# Mutational series of a nanobody against a KTSC domain-containing protein

The target is a KTSC domain-containing protein from the Brucella/Ochrobactrum group.

Target sequence: MTMETQVVSMEDNEAYSVQFFDDAGTAVSVYFQNPQHVHLSTADAVNEATARMLRLLKGACGQNIVERLEG

Starting nanobody, numbered sequentially along the chain: DVQLVESGGGLVQPGGSLRLSCAASGFISSLSSMGWFRQAPGKEREFIGAIALSIGKPFYAVSEKGRFTISRDNSKNTLYLQMNSLRPEDTAVYYCAASRTNFLRASQMDYWGQGTLVTVSS

Predicted structure:
């Protein structure tokens, strides 16, 4: 499975949006606020978005779904 | 339907500035985002930045060097790209694009302008 990303930041780094695209037509956008205005590299923004997405899934669906998705 | 028309391209010397405009008309209320891309000869179309219309503030590709500023007028019908400190590698056709979504890849854009050529050369 191939995953592509587009990372964008609001001016003054107030927020980021990290967009994930697979090769099957799925797209997900993870928006998060950055009140400390920290500059994030592309890799750091992707890691942060991924961590937030995982936390949302665990909250919505419980820990068991996370373990199945990871393997 | 939506029509996008770019203007403001041309020849400029290194270190110079240009302001590109994109006039939008038609069913503008259907749009969720408007933005700028560019394509240098032999290269893929590159995202520069966009405004998510619900938020009203610009977002930029993280790789963008900070020399370009996107803005929109109060009528919300015209998008601008201010380009400063231009370099020869900025030579490209610049495109205005718009989408009914907030996904900002070129393949996610529903409408494109004709493009305006910017040449940065001595």
């Amino acid at each position: 499975m191939t995953m592509e990303t587009q990372v964008v930041s609001m001016e003054d780094n107030e927020a980021y949006s990290v967009q994930f695209f697979d090769d099957a037509g799925t797209a997900v956008s993870v928006y998060f606020q950055n009140p400390q205005h920290v500059h994030l590299s592309t890799a750091d923004a992707v890691n942060e978005a991924t961590a937030r997405m995982l936390r949302l899934l665990k909250g919505a669906c419980g820990q068991n779904i996370v373990e199945r998705l990871e393997g | 339907d939506v029509q996008l028309v770019e203007s403001g391209g041309g020849l400029v010397q290194p270190g110079g500035s240009l302001r590109l405009s994109c006039a939008a008309s038609g069913f503008i209320s259907s749009l969720s985002s408007m933005g700028w891309f560019r394509q240098a000869p032999g290269k893929e179309r590159e995202f520069i930045g966009a405004i998510a219309l619900s938020i009203g503030k610009p977002f930029y590709a993280v790789s963008e060097k900070g020399r370009f500023t996107i803005s929109r007028d109060n009528s919300k019908n015209t998008l601008y790209l201010q380009m400063n400190s231009l370099r020869p590698e900025d030579t490209a056709v610049y495109y205005c694009a718009a989408s009914r979504t907030n996904f900002l890849r070129a393949s996610q854009m529903d409408y494109w302008g004709q493009g305006t050529l910017v040449t940065v050369s001595s």

All structures and binding outcomes described here come from a structure prediction model, not from experiments.

## 1. Leu104→Arg

In the starting nanobody, the first baseline, CDR3 residue Leu104 rests against target Val8 and hydrogen-bonds through its backbone to target Gln19. With arginine here, predicted affinity decreases, and the mutation is dropped. The mutant cannot be placed reliably on the target. A long, charged side chain is probably a poor partner for the nonpolar valine.

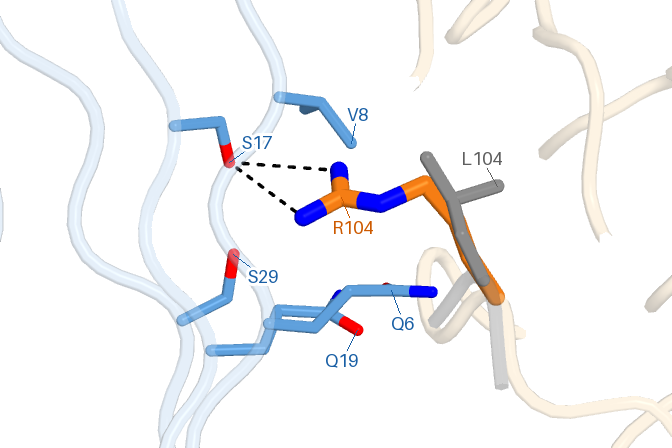
Leu104→Arg, with the old side chain in gray, the new one in orange, and target Gln6, Val8, Ser17, Gln19 and Ser29 in blue. In every panel, a dashed line is a polar contact in that particular model; only those that persist from model to model count as bonds in the text.

## 2. Phe103→Asp

Aspartate replaces CDR3 residue Phe103, whose ring lies across the target strand residues Gln19, Phe21, Ala27, Val28 and Ser29. The predicted effect is strongly negative, so Phe103 stays. No dependable binding geometry emerges, plausibly because a small carboxylate covers little of this partly hydrophobic patch and is costly to remove from water.

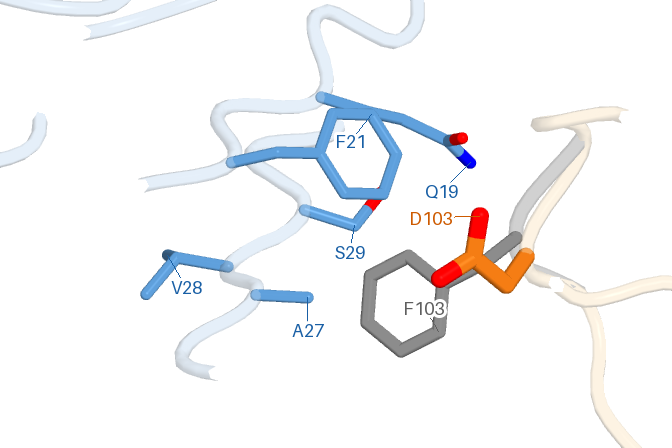
Phe103→Asp, overlaid on the baseline pose, with target Gln19, Phe21, Ala27, Val28 and Ser29.

## 3. Leu104→Phe

Binder Leu104, in contact with target Val8 and Gln19, is changed to phenylalanine. This mutant is a better predicted binder and becomes the baseline. Phe104 keeps both the Val8 contact and the backbone hydrogen bond to Gln19. Since the partners are the same, the gain may come from a broad, flat ring filling the space more completely.

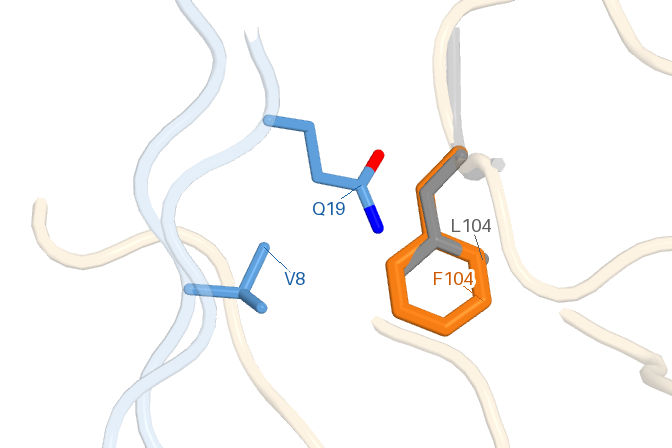
Leu104→Phe beside target Val8 and Gln19.

## 4. Phe103→Val

Valine takes the place of binder Phe103 on the target patch formed by Gln19, Phe21 and Ala27 through Ser29. The mutant underperforms in silico and is set aside. Val103 reaches only Phe21 and Ala27, although the Phe104 backbone gains a hydrogen bond to target Gln6. Hydrophobicity alone appears insufficient when the side chain is too small to span the patch.

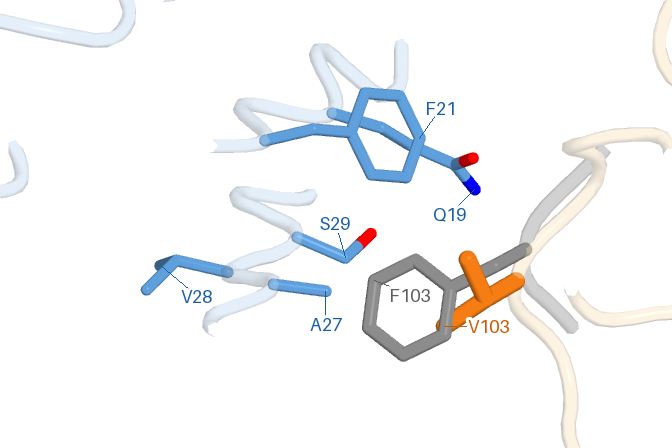
Phe103→Val with target Gln19, Phe21, Ala27, Val28 and Ser29.

## 5. Phe104→Ile

Binder Phe104, which meets target Val8 and bonds through its backbone to Gln19, becomes isoleucine. The mutant is predicted to bind worse, and Phe104 is retained. Its placement is too uncertain to assign contacts. Isoleucine is nonpolar, but its β-branched shape presumably fits less well than a flat ring.

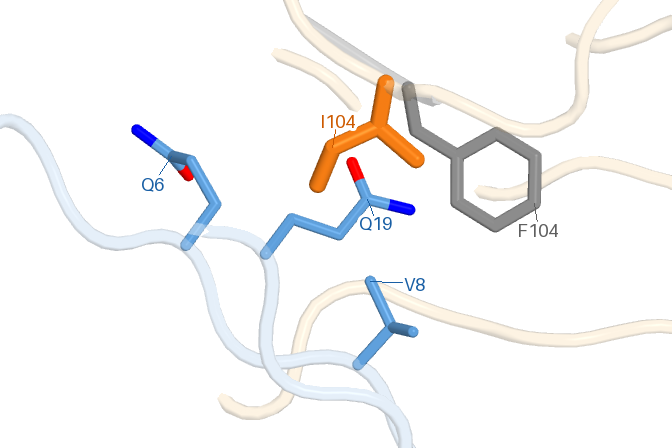
Phe104→Ile near target Gln6, Val8 and Gln19.

## 6. Phe59→Gly

Glycine removes the side chain of CDR2 residue Phe59, which touches target Val8, Ser9, Met10 and Tyr31. Predicted affinity is about the same, and the baseline stands. Gly59 only grazes Val8, Ser9 and Met10, while binder Phe47, Lys57 and Val62 lose their respective contacts with target Val8, Met10 and Tyr16. The contacts do not explain why so much lost packing is tolerated.

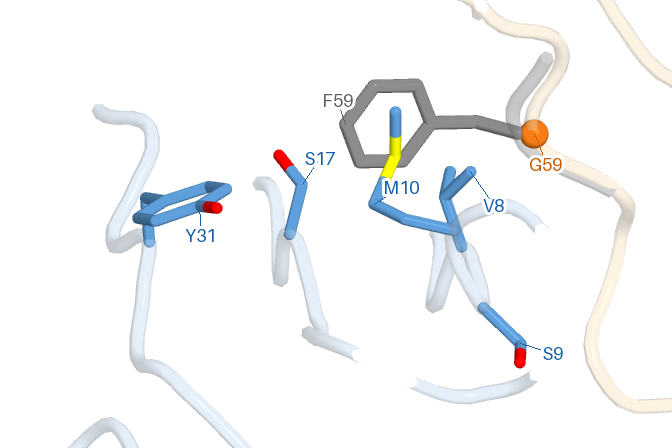
Phe59→Gly with target Val8, Ser9, Met10, Ser17 and Tyr31.

## 7. Arg105→Thr

CDR3 residue Arg105 forms a salt bridge with target Glu4 and leans on target Phe21. Substituting threonine has a negative predicted effect, so arginine remains. Thr105 touches Glu4, Gln6 and Phe21 but carries no charge to pair with the glutamate. The missing salt bridge is the likely cost.

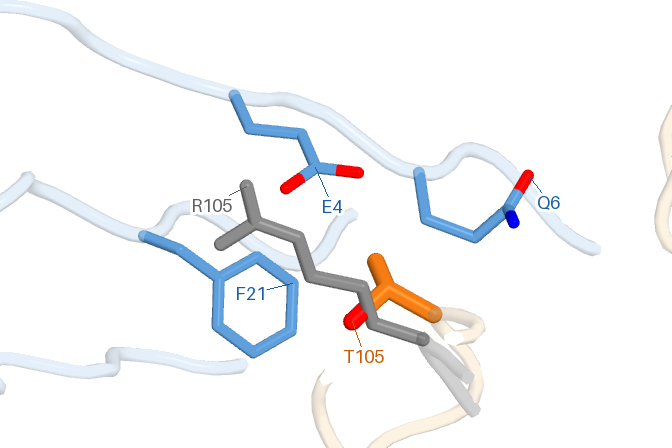
Arg105→Thr beside target Glu4, Gln6 and Phe21.

## 8. Lys57→Ile

Isoleucine replaces CDR2 residue Lys57, which lies along target Met10 and forms a salt bridge with target Glu14. Predicted affinity decreases sharply, and the mutation is discarded. The model finds no trustworthy arrangement of the complex. Lysine probably suits this acidic region because it offers both a hydrocarbon stem for Met10 and a positive tip for Glu14, whereas isoleucine offers only hydrocarbon.

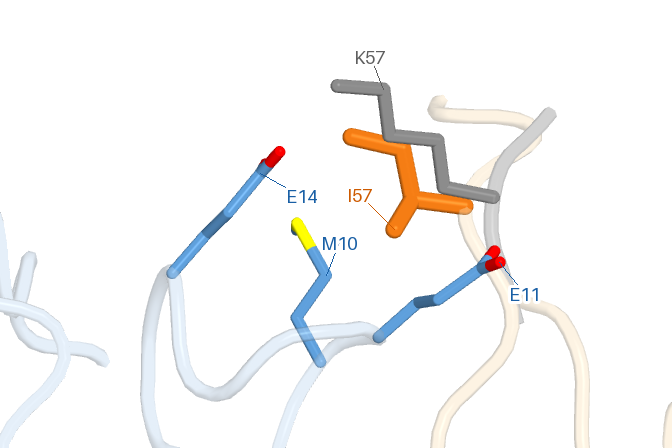
Lys57→Ile, overlaid on the baseline pose, with target Met10, Glu11 and Glu14.

## 9. Phe103→Pro

Binder Phe103, covering the target surface around Phe21 and Ala27, is mutated to proline. The result is a far poorer predicted binder and is not kept. Its position on the target is unresolved. Besides removing the aromatic ring, proline restricts the backbone and may disturb the hydrogen bonds from neighbouring Asn102 and Phe104 to target Gln19.

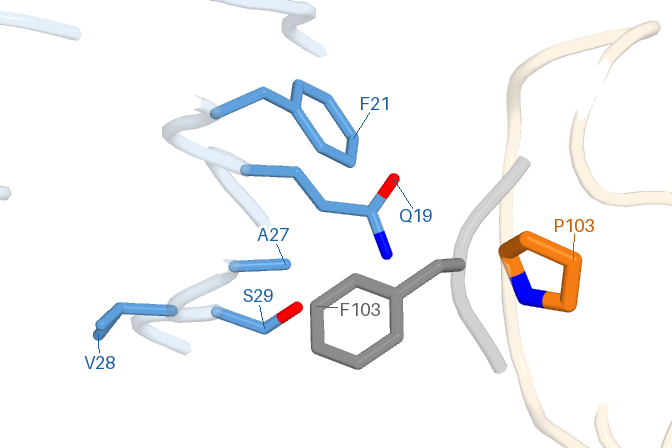
Phe103→Pro with target Gln19, Phe21, Ala27, Val28 and Ser29.

## 10. Ile55→Val

CDR2 residue Ile55, in only glancing contact with target Met10, is shortened to valine. The predicted effect is essentially neutral, and the baseline keeps isoleucine. Val55 makes no persistent contact with the target, which suggests a peripheral position with little to lose from this small change.

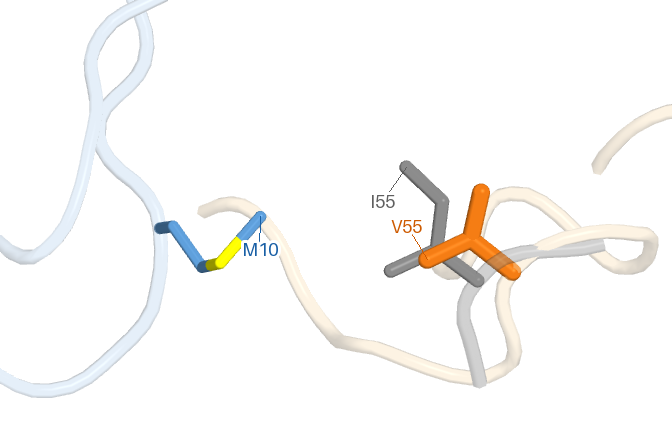
Ile55→Val near target Met10.

## 11. Phe103→Glu

Glutamate is introduced at binder Phe103, whose partners are target Gln19, Phe21, Ala27, Val28 and Ser29. The mutant is predicted to bind much worse, leaving the baseline unchanged. As with aspartate, no reliable complex is obtained. The extra length apparently does not offset losing the ring and bringing a negative charge to this patch.

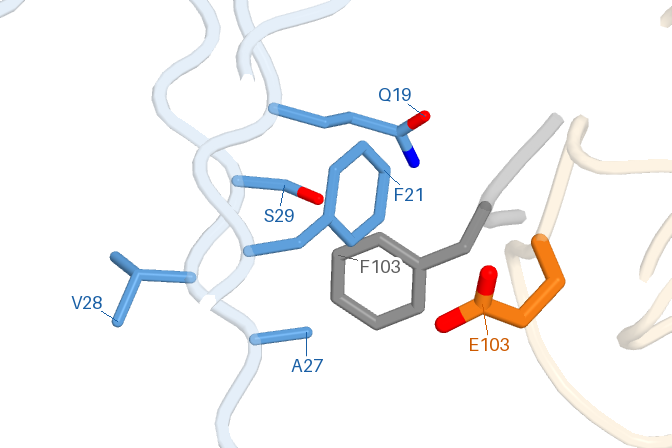
Phe103→Glu with target Gln19, Phe21, Ala27, Val28 and Ser29.

## 12. Gln108→Tyr

CDR3 residue Gln108, which sits against target Phe21, becomes tyrosine. This mutant outperforms the baseline in silico, and Tyr108 is carried forward alongside Phe104. The tyrosine contacts Ala27 as well as Phe21 and hydrogen-bonds to the backbone of target Gly25. Its ring probably extends the nonpolar cover over the patch that binder Phe103 also occupies.

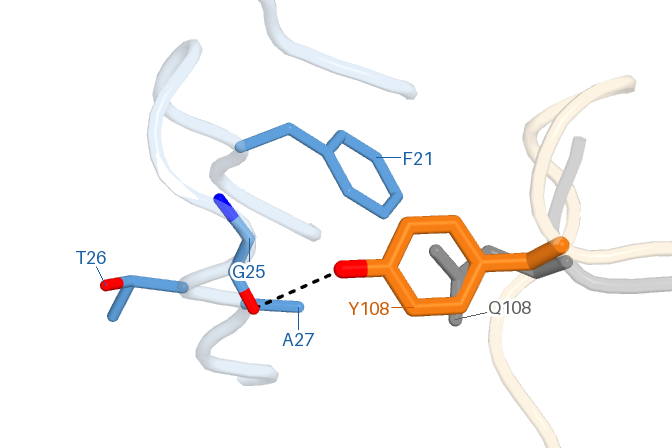
Gln108→Tyr beside target Phe21, Gly25, Thr26 and Ala27.

## 13. Phe59→Met

Methionine replaces binder Phe59 next to target Val8, Ser9, Met10 and Tyr31. Predicted binding hardly changes, so Phe59 stays. Met59 maintains contact with Val8 and Met10 but not with Ser9 or Tyr31. Together with the glycine result, this suggests that the side chain here matters less than its contacts would imply.

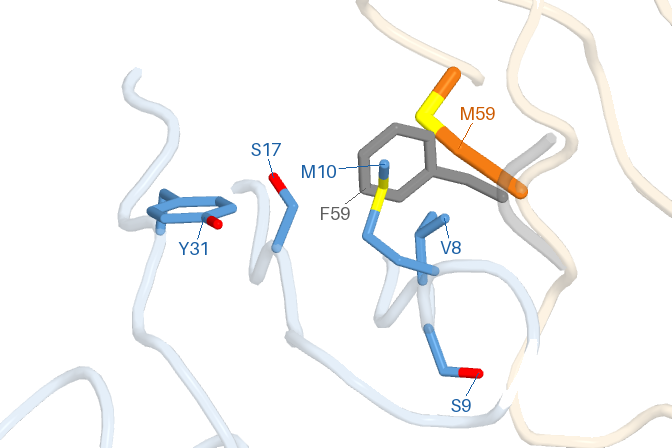
Phe59→Met with target Val8, Ser9, Met10, Ser17 and Tyr31.

## 14. Tyr108→Ala

Binder Tyr108, which engages target Phe21, Ala27 and the Gly25 backbone, is cut back to alanine. Predicted affinity decreases, and tyrosine is retained. Ala108 has no lasting contact with the target, and a new contact between binder Phe59 and target Ser17 does not make up the difference. A methyl group seems too short to reach the surface.

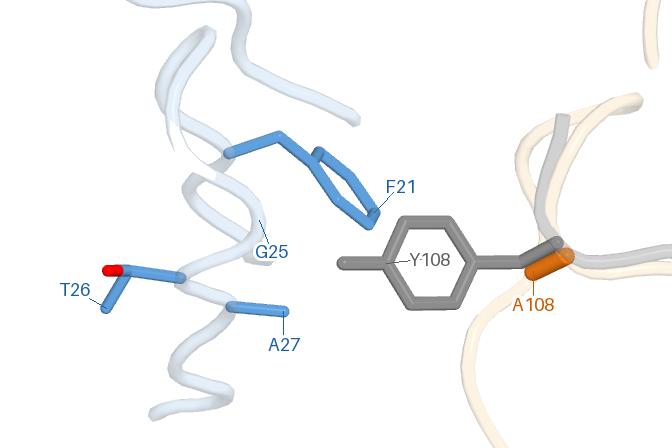
Tyr108→Ala near target Phe21, Gly25, Thr26 and Ala27.

## 15. Phe104→Leu

Binder Phe104, now touching target Val8 and Gln19 and bonding to the latter through its backbone, is returned to the starting leucine. The predicted effect is negative, and the reversion is not adopted. Leu104 keeps the Val8 contact and makes backbone hydrogen bonds to target Gln6 and Gln19, but the packing against Gln19 is gone. Coverage by the ring appears to be worth more than the added hydrogen bond.

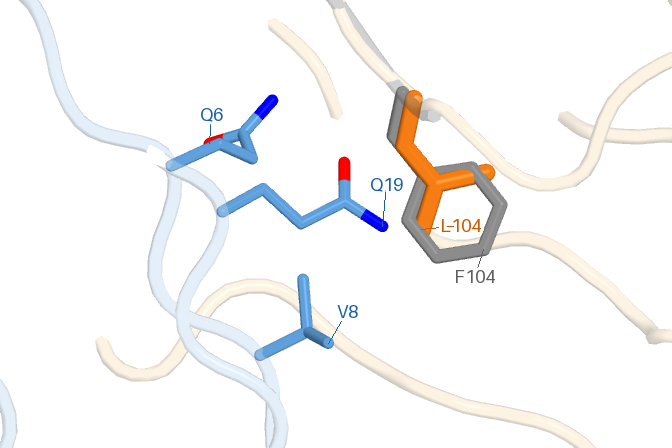
Phe104→Leu beside target Gln6, Val8 and Gln19.

## 16. Tyr108→Phe

Phenylalanine removes the hydroxyl from binder Tyr108, which lies on target Phe21 and Ala27 and bonds to the Gly25 backbone. The mutant performs on a par with the baseline in silico, and Tyr108 remains. Phe108 preserves the Phe21 and Ala27 contacts without the hydrogen bond. Given the poorer predictions for glutamine and alanine, the ring is the likely source of the benefit at this position.

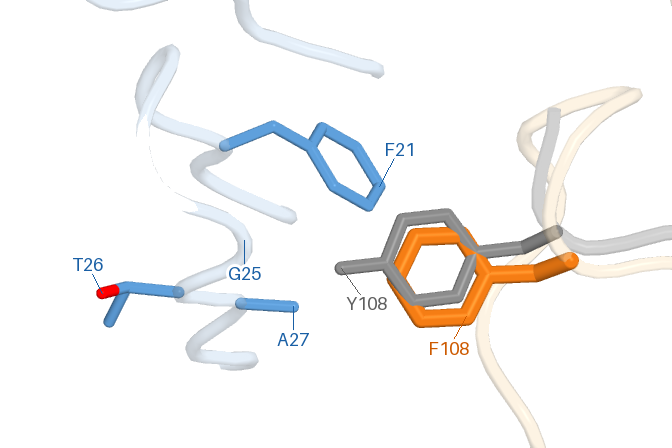
Tyr108→Phe with target Phe21, Gly25, Thr26 and Ala27.

## 17. Pro58→Ala

Alanine replaces CDR2 residue Pro58, which touches the target loop residue Glu11 and shares a backbone-to-backbone hydrogen bond with it. Predicted affinity increases greatly, making this mutant the new baseline. Ala58 keeps those interactions and adds a further hydrogen bond from its backbone to Glu11. Binder Lys57 also gains packing and a salt bridge with Glu11, while Phe59 loses contact with target Ser9. Unlike proline, alanine has a backbone NH to donate, and its greater flexibility may help the loop settle around the glutamate.

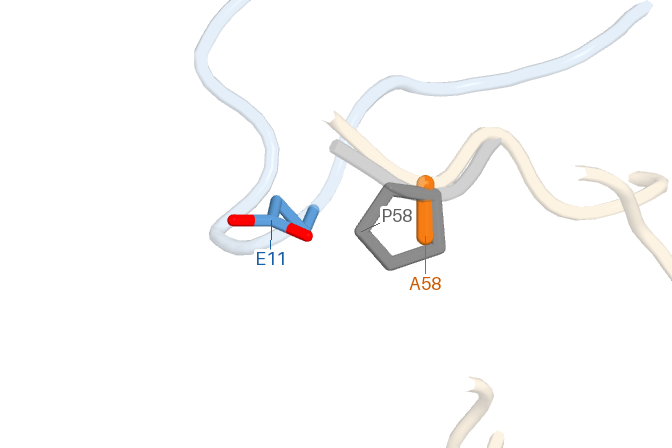
Pro58→Ala beside target Glu11.

## Final design and target preferences

The best design combines Pro58→Ala, Leu104→Phe and Gln108→Tyr. It is predicted to bind far better than the starting nanobody, and its interface is modelled with confidence.

Final sequence: DVQLVESGGGLVQPGGSLRLSCAASGFISSLSSMGWFRQAPGKEREFIGAIALSIGKAFYAVSEKGRFTISRDNSKNTLYLQMNSLRPEDTAVYYCAASRTNFFRASYMDYWGQGTLVTVSS

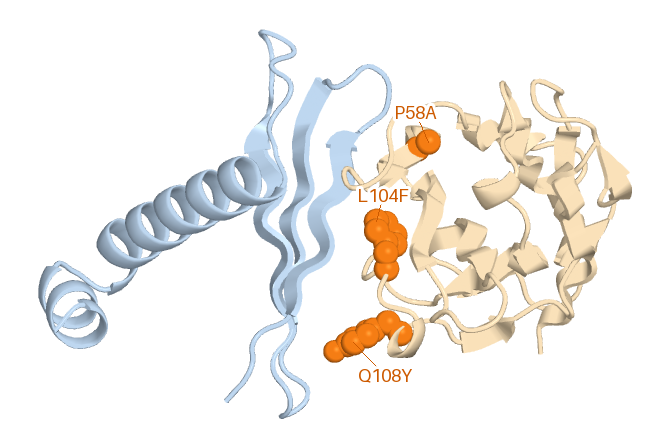
The whole final complex, with the target in pale blue, the binder in pale orange, and the side chains of Ala58, Phe104 and Tyr108 as orange spheres.

The predictions favor aromatic CDR3 side chains over the target's strands. Binder Phe103 spans the patch around target Phe21 and Ala27, and every replacement tried lowers predicted affinity. At binder position 104, facing target Val8 and Gln19, phenylalanine is preferred to leucine, isoleucine or arginine. At position 108, either tyrosine or phenylalanine supplies a ring for target Phe21 and Ala27.

They also favor positive charges opposite the target's glutamates, with binder Lys57 pairing with Glu11 and Glu14, and binder Arg105 with Glu4. Alanine is preferred to proline at position 58, probably because it frees a backbone donor for Glu11. The modelled interface further includes backbone hydrogen bonds from binder Tyr60, Val62 and Asn102 to target Ser9, Val7 and Gln19, respectively, and contacts from binder Phe47 to target Gln6 and Val8, although no mutant tests these positions. Positions 55 and 59 tolerate the mutations tried without a predicted gain.

The changes to avoid, according to these predictions, are acidic residues or proline at position 103, smaller aliphatic side chains in place of the rings at 103, 104 and 108, and loss of the positive charge at 57 or 105.